Side-chain swaps in a minibinder against a bS18 acetyltransferase

The target was the [ribosomal protein bS18]-alanine N-acetyltransferase from Rhodobacterales. The site lay mostly on its beta strands and the adjoining loops.

Target sequence: MTPEALAALTHRAYRHLTPWSAAQFSQSLSNPHSLLATTEHAFVLGQIIVDEAEILALATDPDRQRTGEASRALTAFHTQAAARGATRVFLEVAAANDAARAFYSGQGYTRVGLRRAYYPRPDGTRDDAVIMSRSLP

Starting minibinder, 80 residues: MTWLLEIRHRGRRYRFLLRDPARVDRTRRIIEAVEGDEELKDRMAFRLILQLMEASPDVEYEVVDDPDAAGPATLRLRPA

Co-folded model of the target and the binder:
Amino acid sequence: MTPEALAALTHRAYRHLTPWSAAQFSQSLSNPHSLLATTEHAFVLGQIIVDEAEILALATDPDRQRTGEASRALTAFHTQAAARGATRVFLEVAAANDAARAFYSGQGYTRVGLRRAYYPRPDGTRDDAVIMSRSLP
Amino acid sequence: MTWLLEIRHRGRRYRFLLRDPARVDRTRRIIEAVEGDEELKDRMAFRLILQLMEASPDVEYEVVDDPDAAGPATLRLRPA
Repeated sequence: MTPEALAALTHRAYRHLTPWSAAQFSQSLSNPHSLLATTEHAFVLGQIIVDEAEILALATDPDRQRTGEASRALTAFHTQAAARGATRVFLEVAAANDAARAFYSGQGYTRVGLRRAYYPRPDGTRDDAVIMSRSLP
Repeated sequence: MTWLLEIRHRGRRYRFLLRDPARVDRTRRIIEAVEGDEELKDRMAFRLILQLMEASPDVEYEVVDDPDAAGPATLRLRPA
């Protein structure tokens, strides 16, 4: 999936975050630590730092919600991250994003912190970041 | 050998005593990996703080408010 396709998908999918531009995706993907896991209609973009993975973006085509695409993309991300030596995954999710927090909780993630982030939302307000984590097998 | 990790992050200074060689090696590798990327350094510093505080009392630490730590995050590792 190209940076343009990733940006287009996030623009259609995101409700609680300002979506990344194609340029931001392109810059992230040029990082040698980056890891992109995809399904037909979903993606997880992250990176592996030493023994930790970090999820930077996850999106599913809104016309394909509830098809399990996000779960499958996330499982692929976990498998590939573990193969590259990661033992834990971290992510940030907007405190107001109840759906994403519920999704990650259902995937075995737990809250491990709160970051007072400069975290712009599509409506121009700012939100704190909940930090969630899980172990990898 | 005991190492001292000092993290300055968002107005606070943290000092951790690290006695486990595996933990020292991991910390050194993290510091190297985030070099040159201030946003990544800030996120990794925060996560490392959380992890090491959770490891207490096996990892002894102190934290103080420090206005001089309000700038970009720093991580310094040295023999204690």

The site combined acidic target residues (D51, E52, E54, E92), nonpolar ones (I49, V50, F90, I131) and the basic R115, and the binder faced it mainly with two helices. All structures and binding outcomes here were computed, and none came from an assay. Each candidate was made from the best design so far, called the parent sequence, and compared with it.

The first candidate carried R26G/I30A in helix 1, where R26 had formed salt bridges with target D51 and E52, and I30 had rested on target V50. By the model, it was far less likely to bind. No reliable pose emerged. Losing charge pairing and nonpolar contact, with a flexible glycine placed in a helix, probably explained this, though the swaps could not be judged separately.

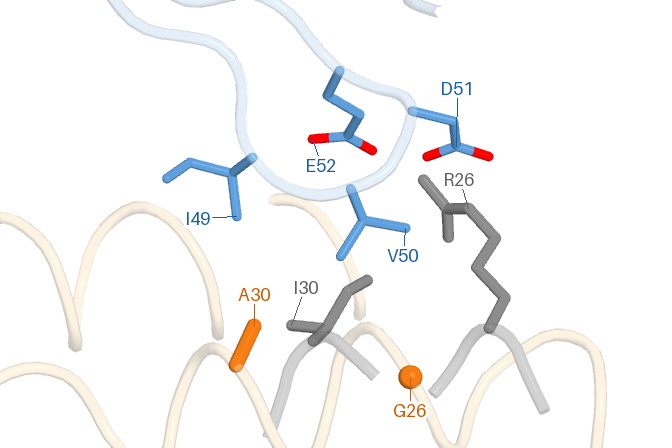
R26G/I30A laid onto the parent's pose near target V50, D51 and E52, with old side chains gray, new ones orange and target residues blue. These views use one predicted model apiece and draw its polar contacts as dashes; the discussion ignores those that don't recur across predictions.

In R10Q/E39F, the binder's loop residue R10 had sat near the like charge of target R115, while E39 in helix 2 had no steady partner. The predicted likelihood of binding hardly moved. Q10 grazed target R115, F39 grazed target Q47, and binder R43 gained a salt bridge to target E92. Removing the repulsion was apparently not enough, at least in this pairing.

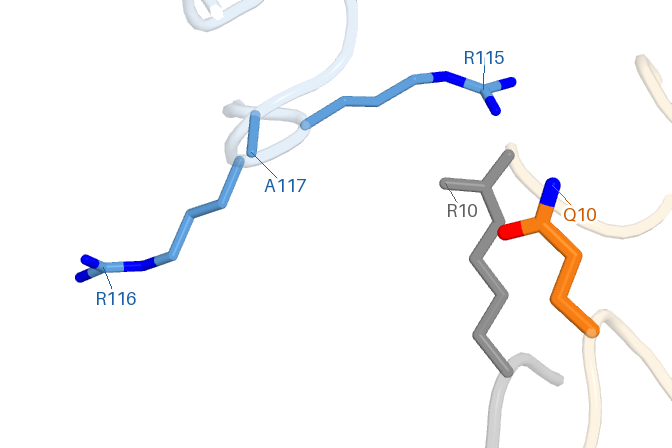
R10Q beside target R115, R116 and A117.

R47M replaced a helix 2 arginine that had paired with target E52 and E54 and leaned on target F90. The model rated this candidate less likely to bind. Methionine kept the F90 contact, and binder M44 and L50 reached target E52 and G113 respectively, but these additions seemingly could not replace the salt bridges.

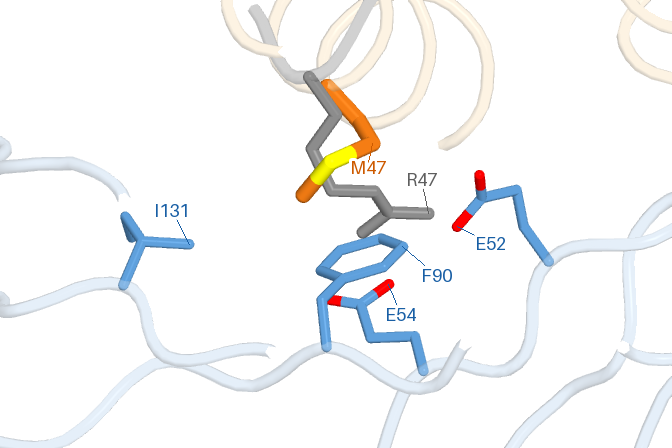
R47M among target E52, E54, F90 and I131.

R10K exchanged the loop arginine near target R115 for lysine. Binding was about as likely as before, by the model. K10 still held a positive charge close to that arginine, so the electrostatics had probably changed little.

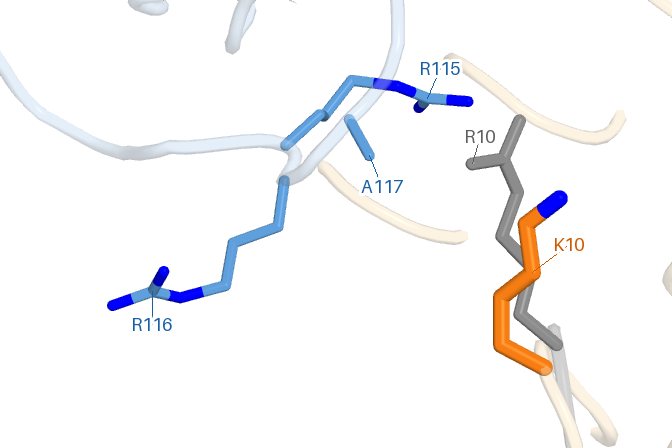
R10K near target R115, R116 and A117.

R10D/L40A altered the same loop position along with L40, a helix 2 residue that had lain against target I49. This candidate was more likely to bind, by the model, and became the parent sequence. D10 formed a salt bridge with target R115, and A40 only brushed target Q47. Binder H9 also gained a hydrogen bond to target R115, and binder V34 settled against target I49. Turning repulsion into attraction was a plausible cause, but so was the repacking around I49, and neither swap was tested alone.

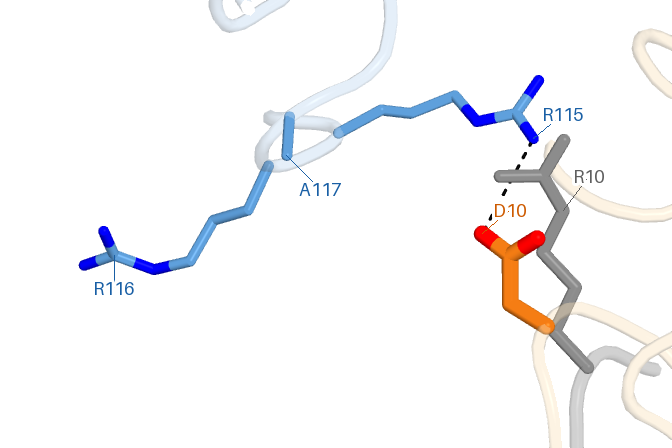
R10D with target R115, R116 and A117.

E62T changed a residue in the binder's third strand that had no steady contact with the target. The model found it neither more nor less likely to bind. Threonine found no partner either, presumably because the position lay away from the interface.

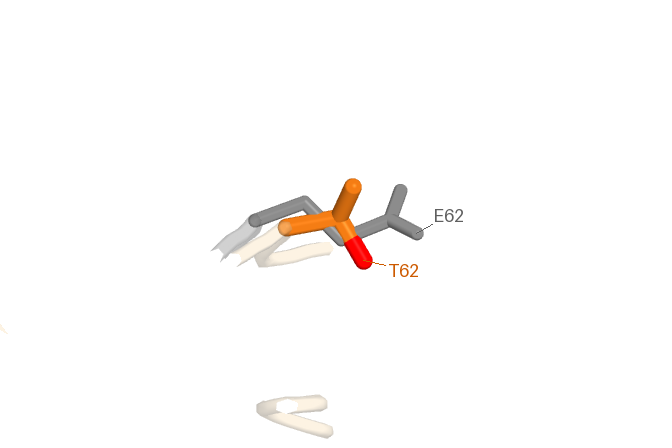
E62T, with no target residue near enough to be drawn.

V34A/R47K altered V34, the helix 1 contact with target I49, and R47, the partner of target E52, E54 and F90. In the prediction, binding became far less likely. A34 lost hold of the target, while K47 kept the E54 bridge and the F90 contact but not the E52 bridge. Lysine's compact charged tip may span neighboring carboxylates less well than arginine's broad guanidinium group, although the lost nonpolar contact could have mattered as much.

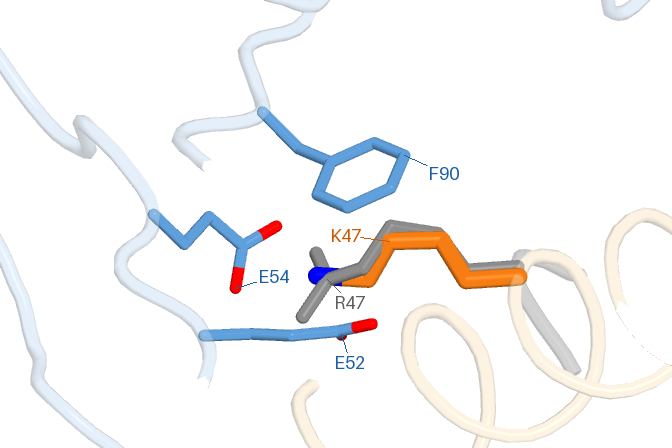
R47K facing target E52, E54 and F90.

Q51N shortened a helix 2 side chain that had hydrogen-bonded to target E52. The candidate was less likely to bind, according to the model. N51 made no steady contact, and binder V34 came away from target I49. Asparagine offers the same amide on a chain one carbon shorter, so the trouble was probably reach.

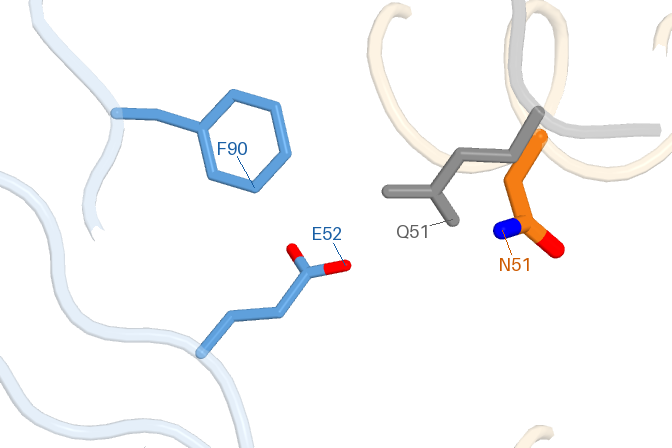
Q51N near target E52 and F90.

D10E lengthened the binder's loop acid, which had paired with target R115. The computed likelihood of binding stayed about level, and D10 was kept. E10 made the same salt bridge, suggesting that the loop could accommodate either length.

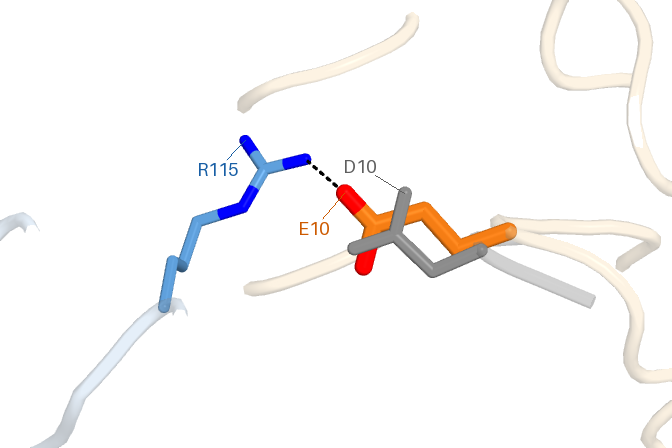
D10E beside target R115.

I30R/R47P affected both helices, replacing the isoleucine on target V50 and the arginine on target E52, E54 and F90. The model judged it far less likely to bind and could not place it with confidence. Proline cannot form salt bridges and tends to break helices, while arginine may have suited the nonpolar V50 poorly. Either could have contributed.

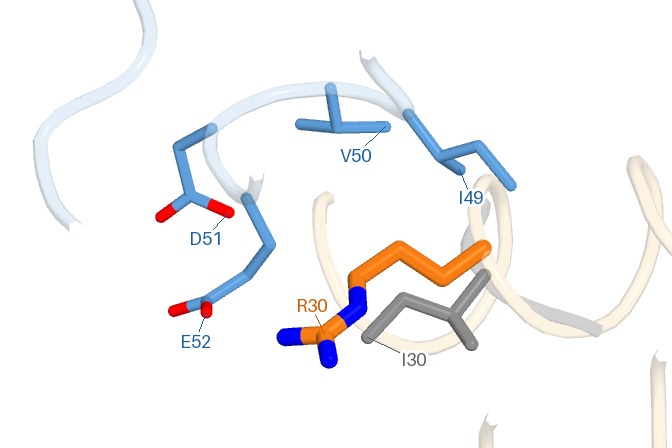
I30R with target I49, V50, D51 and E52.

D42W put tryptophan in place of a helix 2 aspartate that had formed a salt bridge with target R115. Binding was far less likely, by the model. W42 lay against target R115 and I131, binder E39 engaged target R115 and Y118, and binder F46 reached target V112. Meanwhile binder H9, V34 and R43 lost their respective contacts with target R115, I49 and E92. The new contacts apparently did not repay the lost charge pair and the disturbance around the bulky ring.

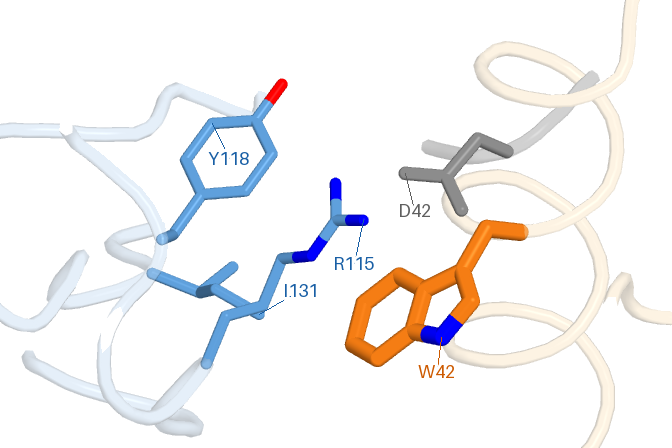
D42W among target R115, Y118 and I131.

R26Q neutralized the helix 1 arginine that had bridged target D51 and E52. This single swap left the design far less likely to bind in the model. Glutamine managed only a hydrogen bond to D51, which suggested that these acids called for a positive charge and that polarity alone would not do.

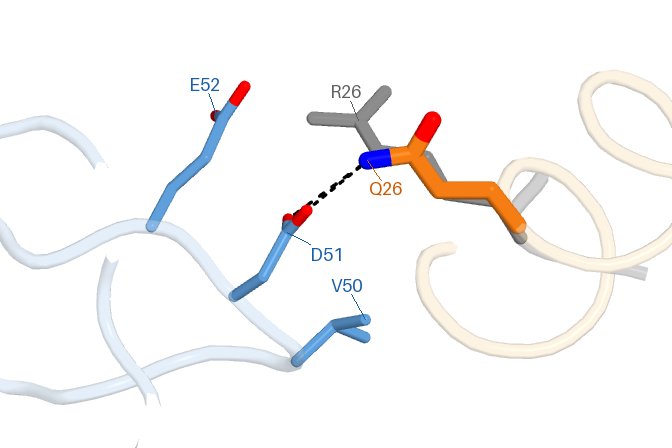
R26Q next to target V50, D51 and E52.

F46M replaced a helix 2 ring that had rested against target R115 and I131. The modelled chance of binding fell. M46 touched the same residues, and target R115 gained a backbone hydrogen bond with binder D42 while losing its bond to binder H9. The contacts did not clearly explain the result, though a flat, rigid ring may have fitted better than a flexible chain.

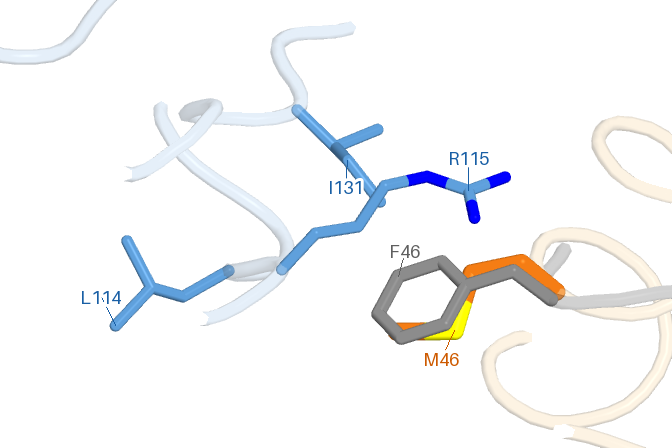
F46M with target L114, R115 and I131.

R26G/F46Y changed both the arginine on target D51 and E52 and the ring on target R115 and I131. By the model, the pair made binding far less likely. Y46 kept the ring's contacts and added a hydrogen bond to the backbone of target L114. G26 merely skimmed target V50, and binder I30 and V34 lost their nonpolar contacts as binder A33 met target I49. Given R26Q, losing the arginine could have been enough, so the effect of tyrosine remained unknown.

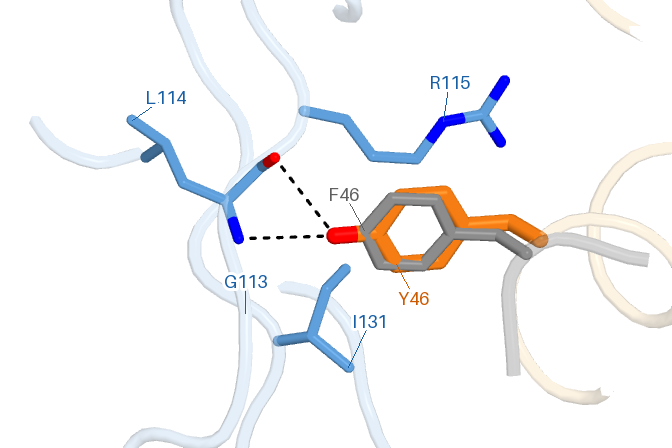
F46Y beside target G113, L114, R115 and I131.

Q51W introduced a large ring where glutamine had hydrogen-bonded to target E52. The prediction was a design less likely to bind. W51 pressed against target E52, R88 and F90 without that bond, so wider contact seemed a poor trade for a well-placed polar group.

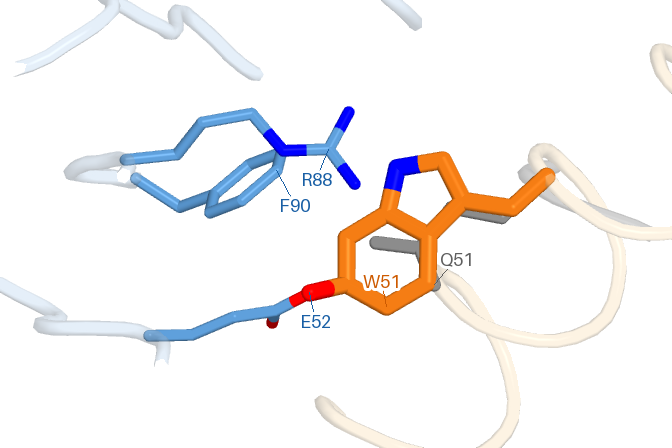
Q51W near target E52, R88 and F90.

M44I/R47E changed helix 2 where M44 had touched target I49 and R47 had bridged target E52 and E54. It came out far less likely to bind, by the model. I44 touched target E52 instead, and E47, still against target F90, put a negative charge beside both glutamates. Binder A33 found target H33, and binder R43 reached target Q47 and L56 while leaving E92. Repulsion was a likely cause, with the share of M44I unresolved.

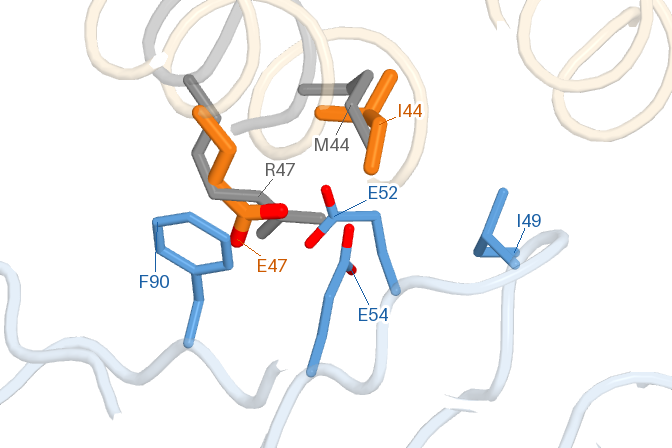
M44I/R47E among target I49, E52, E54 and F90.

In A33S/Q51I, the helix 1 alanine had lightly touched target H33 and I49, and the glutamine had bonded to target E52. The model made this candidate far less likely to bind. S33 remained at the fringe, I51 leaned on target F90, and binder V34 lost target I49. The missing hydrogen bond fitted the other swaps of Q51, but the contacts did not explain the larger drop, and serine may have played a part.

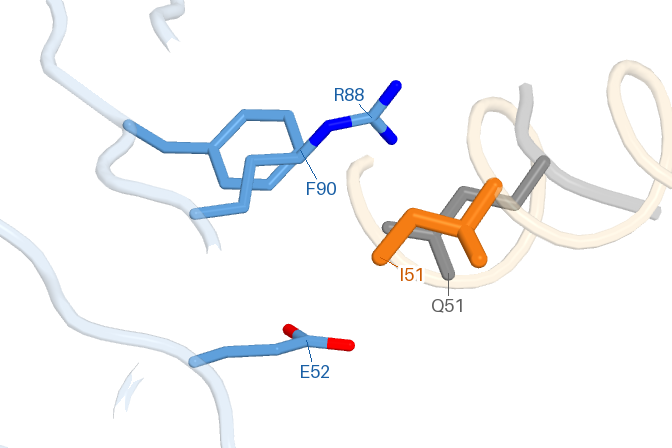
Q51I with target E52, R88 and F90.

H9L replaced a histidine in the binder's first strand that had hydrogen-bonded to target R115. The candidate was more likely to bind, by the model, and was carried forward as the parent sequence. L9 made only glancing contact with R115, so the interface contacts did not account for the gain. Leucine may have suited the binder's own fold better.

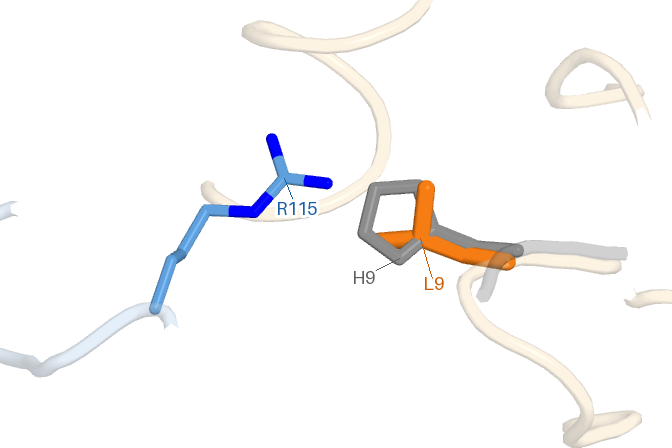
H9L next to target R115.

M44K placed a charge where methionine had lain against target I49. Binding became less likely in the model, and M44 was kept. K44 still touched I49 and added a salt bridge to target E52, while binder R47 gained one to target E92. These contacts did not explain the decline. Perhaps stripping water from a charge beside a nonpolar residue cost more than the bridges returned.

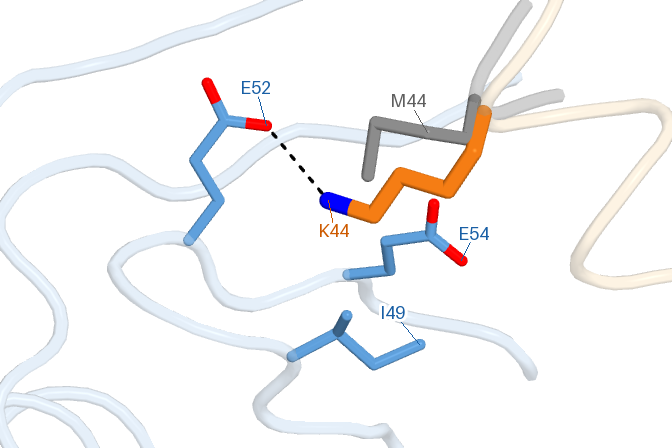
M44K near target I49, E52 and E54.

The best design overall carried H9L/R10D/L40A. By the model it was far more likely to bind than the starting design, and its interface was predicted with confidence.

Final sequence: MTWLLEIRLDGRRYRFLLRDPARVDRTRRIIEAVEGDEEAKDRMAFRLILQLMEASPDVEYEVVDDPDAAGPATLRLRPA

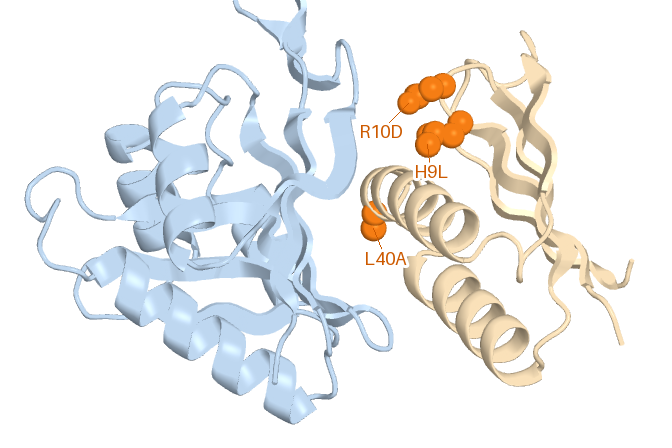
The whole final complex, with the target pale blue, the binder pale orange and the side chains of H9L/R10D/L40A as orange spheres.

The predictions favored a binder that matched the site's charges. Arginine was preferred at binder position 26, facing target D51 and E52, and at 47, facing target E52 and E54. Binder R43, never swapped, also paired with target E54, and position 51 did best with glutamine, long enough to hydrogen-bond to target E52. Target R115 was best met by aspartate at binder position 42 and an acid of either length at 10, whose benefit was seen only together with alanine at 40.

Around these polar contacts, the favored design set binder R29 and I30 against target V50, binder V34 and M44 against target I49, binder L50 against target V112, and the ring of binder F46 against target R115 and I131. Leucine was preferred to histidine at binder position 9. The predictions argued against removing the charge at binder position 26 or 47, putting a bulky ring at 42 or lysine at 44, and giving up the hydrogen bond at 51, even when the replacement touched more of the target.